Interviewer: The target is the alkyl hydroperoxide reductase/thiol specific antioxidant/Mal allergen protein from Sphaerobacter.

Target sequence: MTTTDTKRHAIPGRGDQIDYFTATGSDGETIRTRDYYMRRNLALVFSHGPDCAACRDLLRGLARQYAAARAEDGQVIAVVAGEPAAAEALRHDLDLPFPVVADADLAVHARFGLVEDGAPLAAIFVTDRYGTIYDASVADATHQMMAPEEVPGWLEFVACEC

Starting nanobody, numbered sequentially: QVQLQESGGGLVQPGGSLRLSCAASGSVSSIEIYGWYRQDPGKGRELVALINRKSIAKYAGSVKGRFTISRDNAKNTVYLEMSSLKPEDTAVYYCNAETKNPDFRLDDFWGQGTQVTVSS

Co-folded model of the target and the binder:
């Protein structure tokens, strides 16, 4: 049976490590999620395409929460299901202060099990600095998922006790 | 290896209160997170509350303001104080402990569960 990678990946949950990836940011810079290993807790955010109103509201909310997330030693990285130019326009229009990956071919979404019938799903994963997932929130058909205001509290929850 | 034993379940009228306890034994120094989950027949387990080593807690929206998780590290015991109980809180409640293994994945350990029934 010859299949695409979309069916081999289950959506990871609590206790799993994220699949680290390297991708091109919407601004052309290379984004390597492994650079945050042992350095930053992560909120890894997957969105529908750049014209999804609910995803735009989510990302706008995360922009408002970014200072609080950084205070918990966290980083936000968004993976947008769209072409680089559209993802960069989104980043600019919403004044997003965090890296944005353009995932036009859905390769990154698929690695996280976030492709259903050829369409992207939206999700948030909150991890500690070792990439271990402590909360995973996948949008349902009505776009119900973790509110952006909850992200800093989860990043605080996962912070190392050193 | 961690073993968990719940207690404190029972029958209570709406608006009432219960305190669940969970005693941990075995490799208790390795426990990163305690949790309480609940399950209705035929459904998956639903997260109720988590508490980390720093006693920072997270709650499901449906119980926030009514339930309190706490831990007593000297006794290796985690508690769930439940107040303003509603019929929809009826479930088997499970204690959970998560340990971080050397590859940084979390391993789950579960108790046997304790029944909480809220009915008039």
């Amino acid at each position: 049976m010859t299949t695409t990678d979309t069916k081999r990946h289950a959506i990871p949950g609590r206790g799993d490590q994220i699949d680290y990836f390297t991708a091109t940011g919407s601004d052309g810079e290379t984004i390597r999620t492994r650079d945050y290993y042992m350095r930053r807790n992560l909120a890894l955010v997957f969105s529908h395409g750049p014209d999804c109103a609910a995803c735009r509201d989510l990302l706008r909310g995360l922009a408002r929460q970014y200072a609080a997330a950084r205070a918990e030693d966290g980083q936000v990285i968004a993976v947008v299901a769209g072409e680089p130019a559209a993802a960069e326009a989104l980043r600019h229009d919403l004044d997003l202060p965090f890296p944005v990956v353009a995932d036009a071919d859905l390769a990154v979404h698929a690695r996280f099990g976030l492709v259903e019938d050829g369409a992207p799903l939206a999700a948030i994963f909150v991890t500690d600095r070792y990439g271990t997932i402590y909360d995973a929130s996948v949008a349902d058909a009505t776009h119900q998922m973790m509110a952006p205001e909850e992200v800093p509290g989860w990043l605080e929850f996962v912070a190392c006790e050193c | 290896q961690v073993q968990l034993q719940e207690s404190g379940g029972g029958l209570v009228q709406p608006g009432g209160s219960l305190r669940l306890s969970c005693a941990a034994s075995g490799s208790v120094s390795s426990i990163e997170i305690y949790g309480w989950y609940r399950q209705d027949p035929g459904k998956g387990r639903e997260l109720v509350a988590l508490i980390n080593r720093k006693s920072i807690a997270k709650y499901a929206g449906s119980v926030k303001g009514r339930f309190t998780i706490s831990r007593d590290n000297a006794k290796n015991t985690v508690y769930l104080e439940m107040s303003s109980l509603k019929p929809e809180d009826t479930a088997v409640y499970y204690c959970n402990a998560e340990t971080k293994n050397p590859d940084f994945r979390l391993d789950d350990f579960w108790g046997q569960g304790t029944q909480v029934t809220v009915s008039s």

All structures and binding effects here are computed and would need experimental confirmation.

How does N52K+F104L in the binder change binding?

Designer: Predicted binding stays about level, so the start remains the incumbent. In CDR2, K52 keeps the hydrogen bond to target F157's backbone and adds one to A159's. In CDR3, L104 gains packing on target Q17 and Y37. Losses may offset this: binder I56 stops packing, and binder K100 loses its hydrogen bond to target Y134.

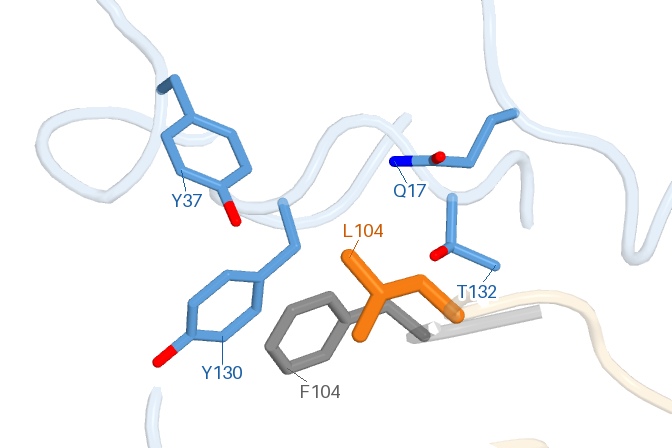
F104L beside target Q17, Y37, Y130 and T132, with the old side chain gray, the new orange and target residues blue. In every panel, a dashed line is a polar contact in that particular model; the text goes by what most predictions agree on, which may be fewer bonds.

Interviewer: Would you keep I33F+L50Y+R105T or drop it?

Designer: Drop it; predicted binding suffers badly. Binder I33 and L50 originally nestle against target aromatics, including F157, while R105 pairs with target D16. The variant cannot be placed reliably, so crowding by the new rings and a lost salt bridge are only plausible explanations.

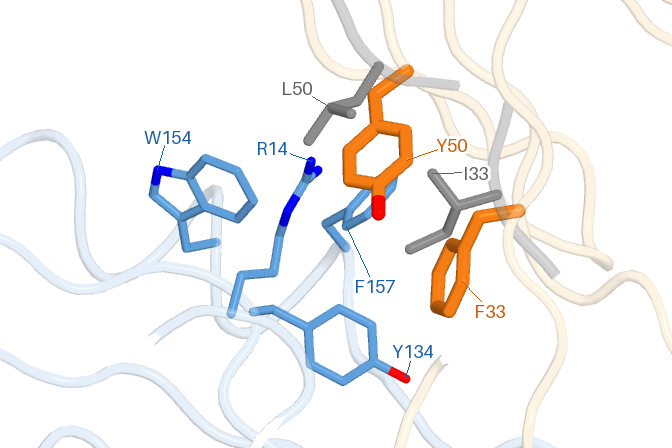
I33F+L50Y with target R14, Y134, W154 and F157.

Interviewer: True or false: L50I+I56T binds less well than the incumbent.

Designer: True, as modelled. Binder position 50 loses contact with target R14, and position 56 with target E156. Both still touch target F157, but isoleucine's different branching and threonine's smaller size may cover its surroundings less well.

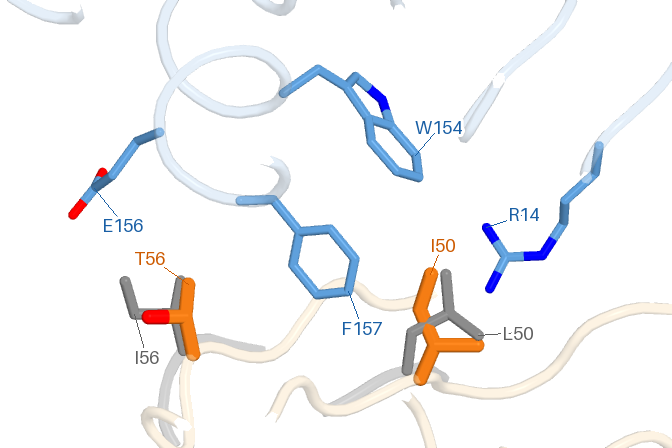
L50I+I56T with target R14, W154, E156 and F157.

Interviewer: Does L50D+L106V make a better binder?

Designer: No, it is predicted to be far worse, with no dependable placement. The incumbent's L106 lies against target G15, T132 and Y134 and makes a backbone hydrogen bond to G15. Valine may be too short there, and aspartate may put an unwelcome charge beside target W154 and F157.

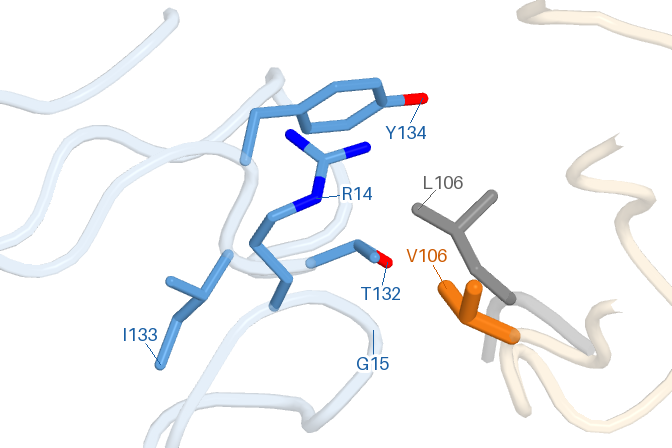
L106V, overlaid on the earlier pose, with target G15, T132 and Y134.

Interviewer: After I56R+L106I, does binding go down?

Designer: Yes, predicted binding falls sharply. Binder R56 gains a salt bridge to target E156 but leaves F157. Binder I106 keeps its packing but loses the backbone bond to target G15, perhaps because branching near the backbone shifts the loop.

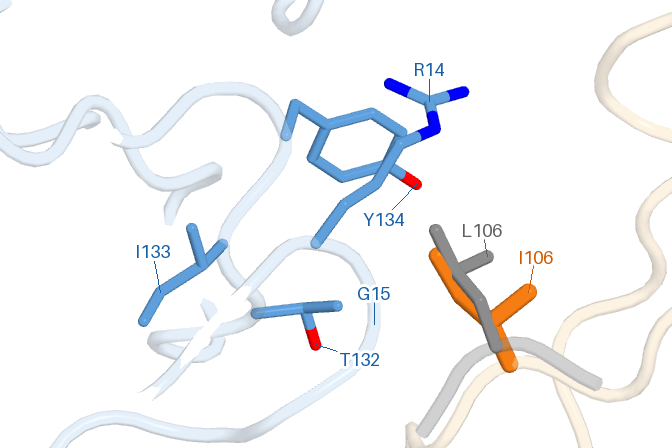
L106I with target G15, T132 and Y134.

Interviewer: What does K58Y+F104Y do to binding?

Designer: It erodes predicted binding. Binder Y58 adds hydrogen bonds to target E150 and W154, and Y104 keeps phenylalanine's contacts. Binder I56 loses target E156, but the contacts do not clearly explain the decline.

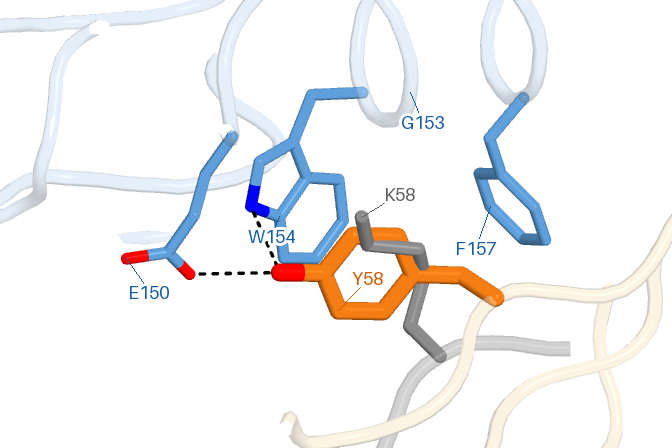
K58Y with target E150, G153, W154 and F157.

Interviewer: Keep or drop I51L+N52S+I56M?

Designer: Drop it; computed binding weakens. Binder positions 51 and 56 keep their partners, but serine 52, perhaps too short, loses the hydrogen bond to target F157's backbone. Binder K100 also loses its bond to target Y134.

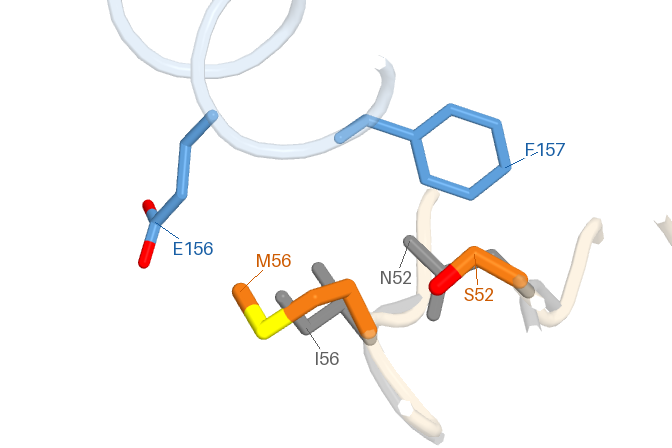
N52S+I56M with target E156 and F157.

Interviewer: True or false: R53N+K58I falls short of the incumbent.

Designer: False; it is predicted to bind better and becomes the incumbent. Binder I58 touches target W154 and F157, as lysine does, and framework L47 now reaches W154 too. An uncharged, hydrophobic side chain plausibly suits those rings. R53N removes only a glancing contact with target E161, though it may share the credit.

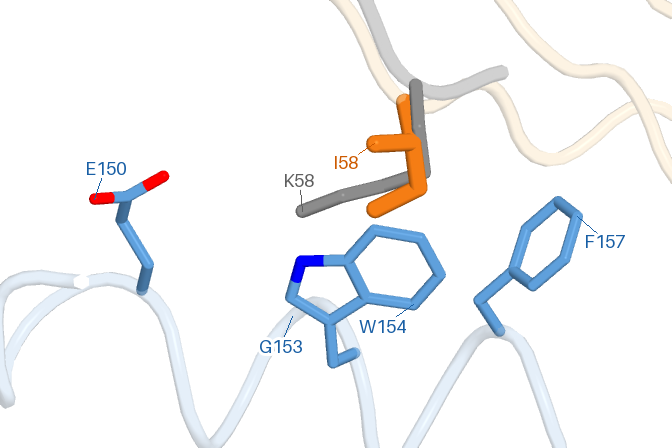
K58I with target W154 and F157.

Interviewer: Does E98D+F104H improve the binder?

Designer: No, predicted binding is about the same, and the incumbent stays. Binder D98 preserves the salt bridge to target R14, though it no longer packs there. Binder H104 still rests on target Y130 and bonds to T132 through its backbone. The main interactions apparently survive both swaps.

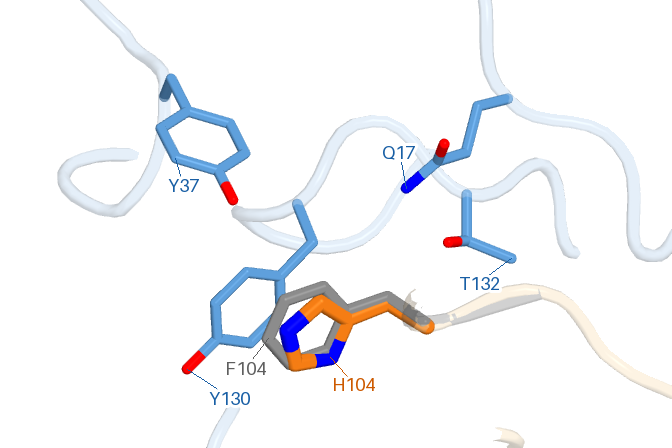
F104H with target Q17, Y37, Y130 and T132.

Interviewer: With E32I+A57T+F104H, does binding go down?

Designer: No, predicted binding goes up, making this the incumbent. In CDR1, I32 only grazes target Y134. Binder T57 makes no lasting contact, H104 keeps phenylalanine's partners, and K100 loses its bond to target Y134. These contacts leave the gain unexplained.

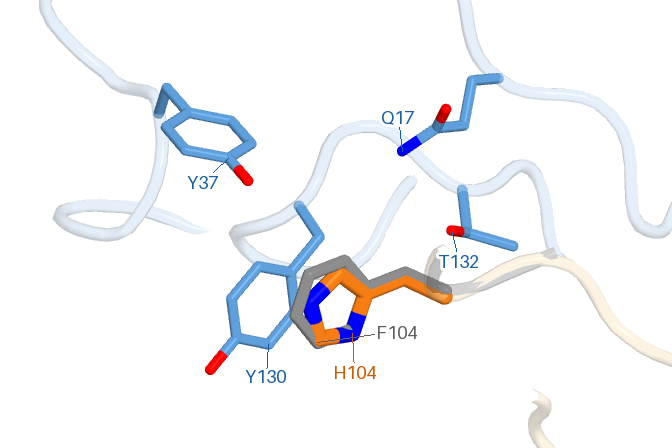
F104H with target Y130 and T132.

Interviewer: Briefly, how does L50G+D103R change binding?

Designer: It severely erodes modelled binding. Glycine removes the binder side chain lying against target W154 and F157, probably leaving a gap. Binder position 103 also loses its backbone hydrogen bond to target Q17.

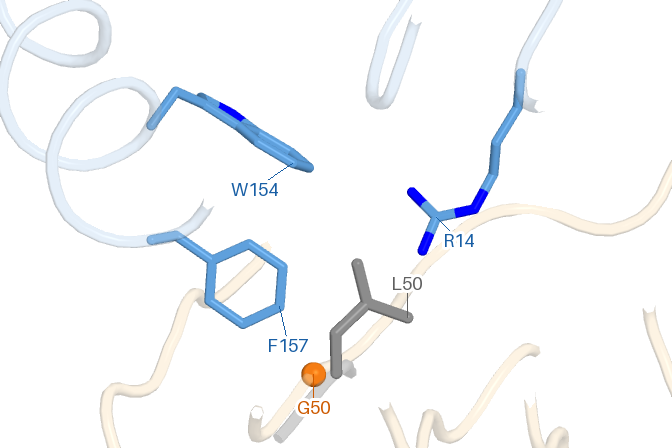
L50G with target R14, W154 and F157.

Interviewer: Would you keep E98L+K100F?

Designer: I would drop it; predicted binding suffers. Two salt bridges disappear, binder E98 to target R14 and binder K100 to target D128, and F100 finds no stable partner. Binder D108 picks up target R14, apparently without making up the difference.

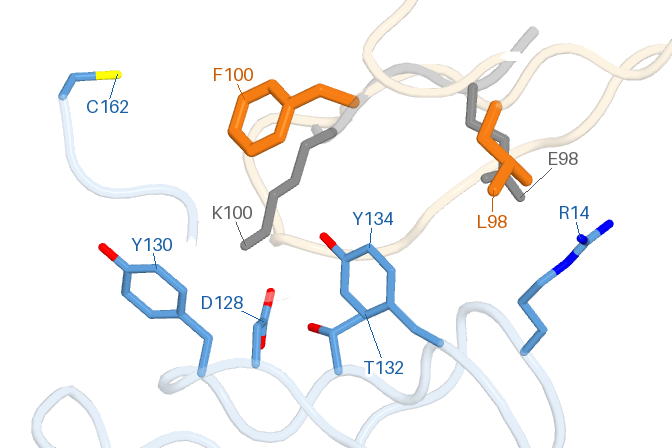
E98L+K100F with target R14, D128 and Y134.

Interviewer: True or false: E98D+L106E binds less well than the incumbent.

Designer: True, far less well in the prediction. Binder D98 holds its salt bridge, but E106 loses the backbone bond to target G15 and most of its packing, despite a new hydrogen bond to target Y134. Binder K100 also parts from target D128. A charge probably fits poorly in leucine's place.

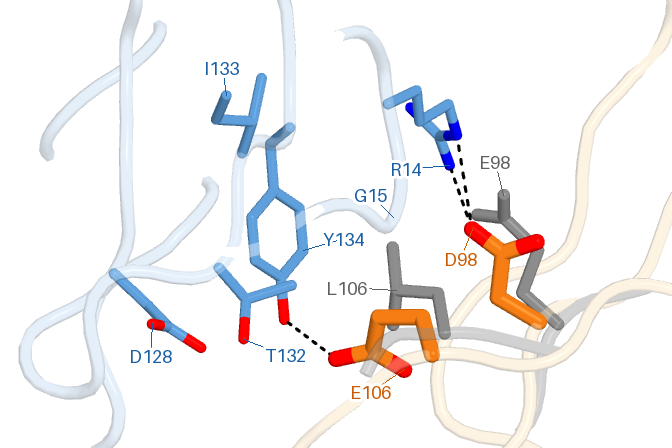
E98D+L106E with target R14, G15, D128 and Y134.

Interviewer: Is N52I+L106M a better binder?

Designer: No, it is expected to be much worse, and no trustworthy complex emerges. Isoleucine cannot make binder N52's side-chain hydrogen bond to target F157, and methionine may fit differently against target G15. Either could be responsible.

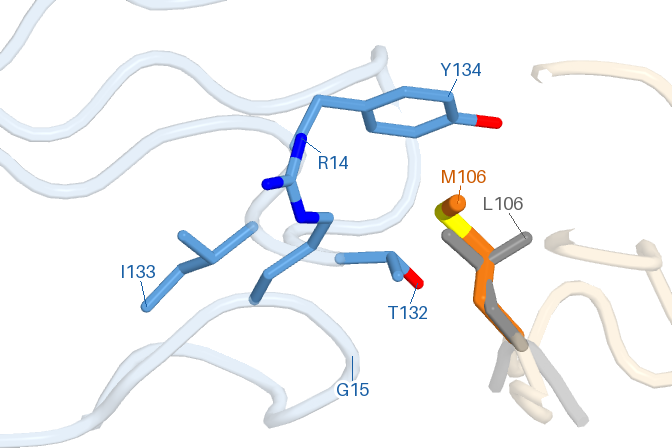
L106M with target G15, T132 and Y134.

Interviewer: After I33V+L50N, does binding decline?

Designer: No, computed binding rises, and this becomes the incumbent. Binder N50 trades packing on target W154 for a hydrogen bond to R14, while V33 gives up target Y134. Both still touch target F157. A neutral amide may suit this spot between arginine and aromatic rings, but neither substitution appears alone.

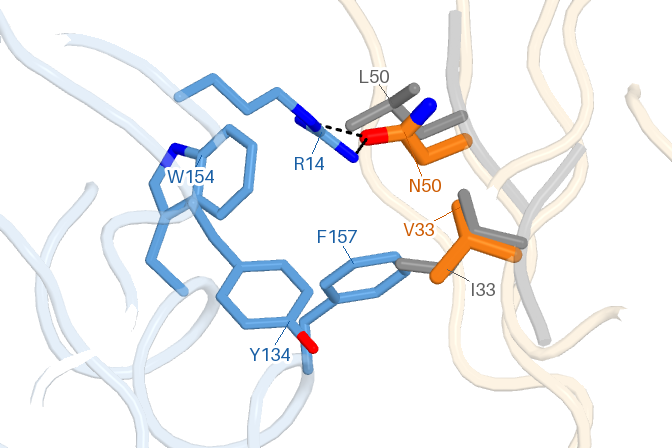
I33V+L50N with target R14, Y134, W154 and F157.

Interviewer: How does E98D+L106M affect binding?

Designer: It greatly weakens predicted binding. Binder M106 keeps leucine's contacts, backbone bond included, and D98 keeps its salt bridge. Only packing on target R14 and D16 is lost, which hardly explains the size of the fall. Since E98D is tolerated in an earlier step, I suspect methionine's shape or flexibility.

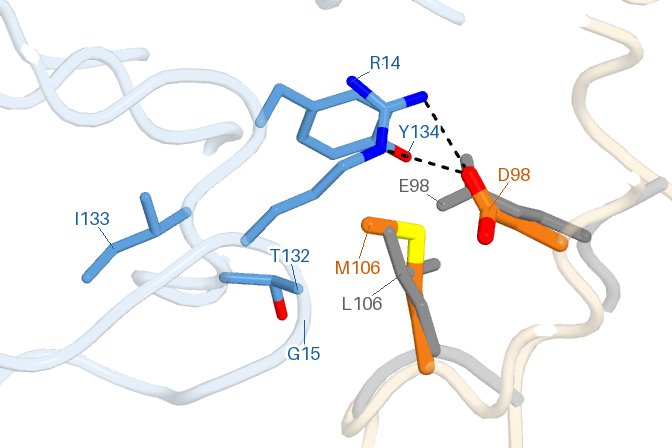
E98D+L106M with target R14, G15, T132 and Y134.

Interviewer: Keep or drop I51N+L106S?

Designer: Drop it; predicted binding is far poorer, and the binder's placement is uncertain. Serine is probably too small and polar to replace leucine against target T132 and Y134. Binder I51 scarcely meets the target, so asparagine there might instead disturb the nanobody's own packing.

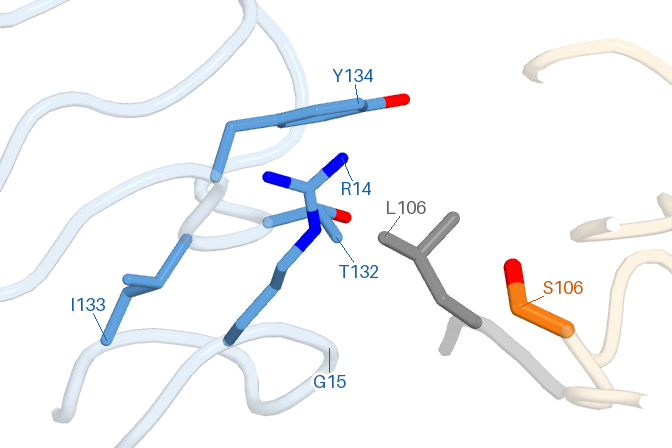
L106S, overlaid on the earlier pose, with target G15, T132 and Y134.

Interviewer: Which design comes out best overall?

Designer: The one carrying E32I+I33V+L50N+R53N+A57T+K58I+F104H. It is predicted to bind far better than the start, with a confidently modelled interface.

Its sequence: QVQLQESGGGLVQPGGSLRLSCAASGSVSSIIVYGWYRQDPGKGRELVANINNKSITIYAGSVKGRFTISRDNAKNTVYLEMSSLKPEDTAVYYCNAETKNPDHRLDDFWGQGTQVTVSS

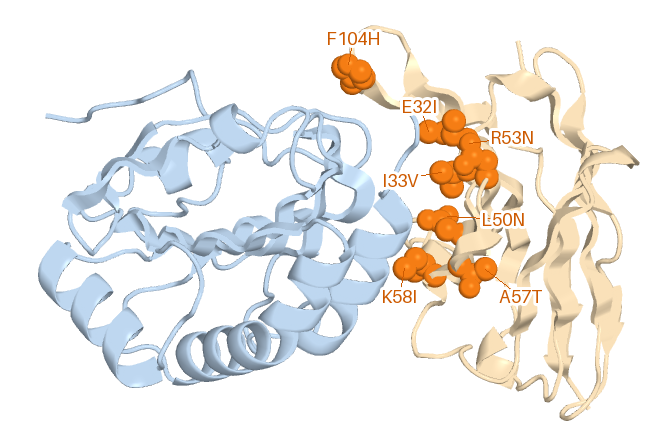
The final complex, with the target pale blue, the binder pale orange and side chains that differ from the start as orange spheres.

Interviewer: What does this target want from a binder?

Designer: The predictions favor leucine at binder position 106, fitted against target G15, T132 and Y134 with its backbone bonded to G15. Every variant replacing it fares far worse, although each carries another substitution.

Around target W154 and F157, they favor aliphatic binder side chains at V33, L47, I56 and I58. Among these sit two hydrogen-bonding residues, N52 to the backbone of target F157 and N50 to target R14.

They also favor complementary charges, with binder E98, K100, R105 and K54 facing target R14, D128, D16 and E161, respectively. Binder position 104 seems more forgiving, accepting phenylalanine, leucine or histidine against target Y130.

Because substitutions come in groups, the warnings are inferences too: avoid glycine, aspartate or tyrosine at binder position 50, losing the hydrogen bond at 52, making 98 and 100 both hydrophobic, and even conservative changes at 106.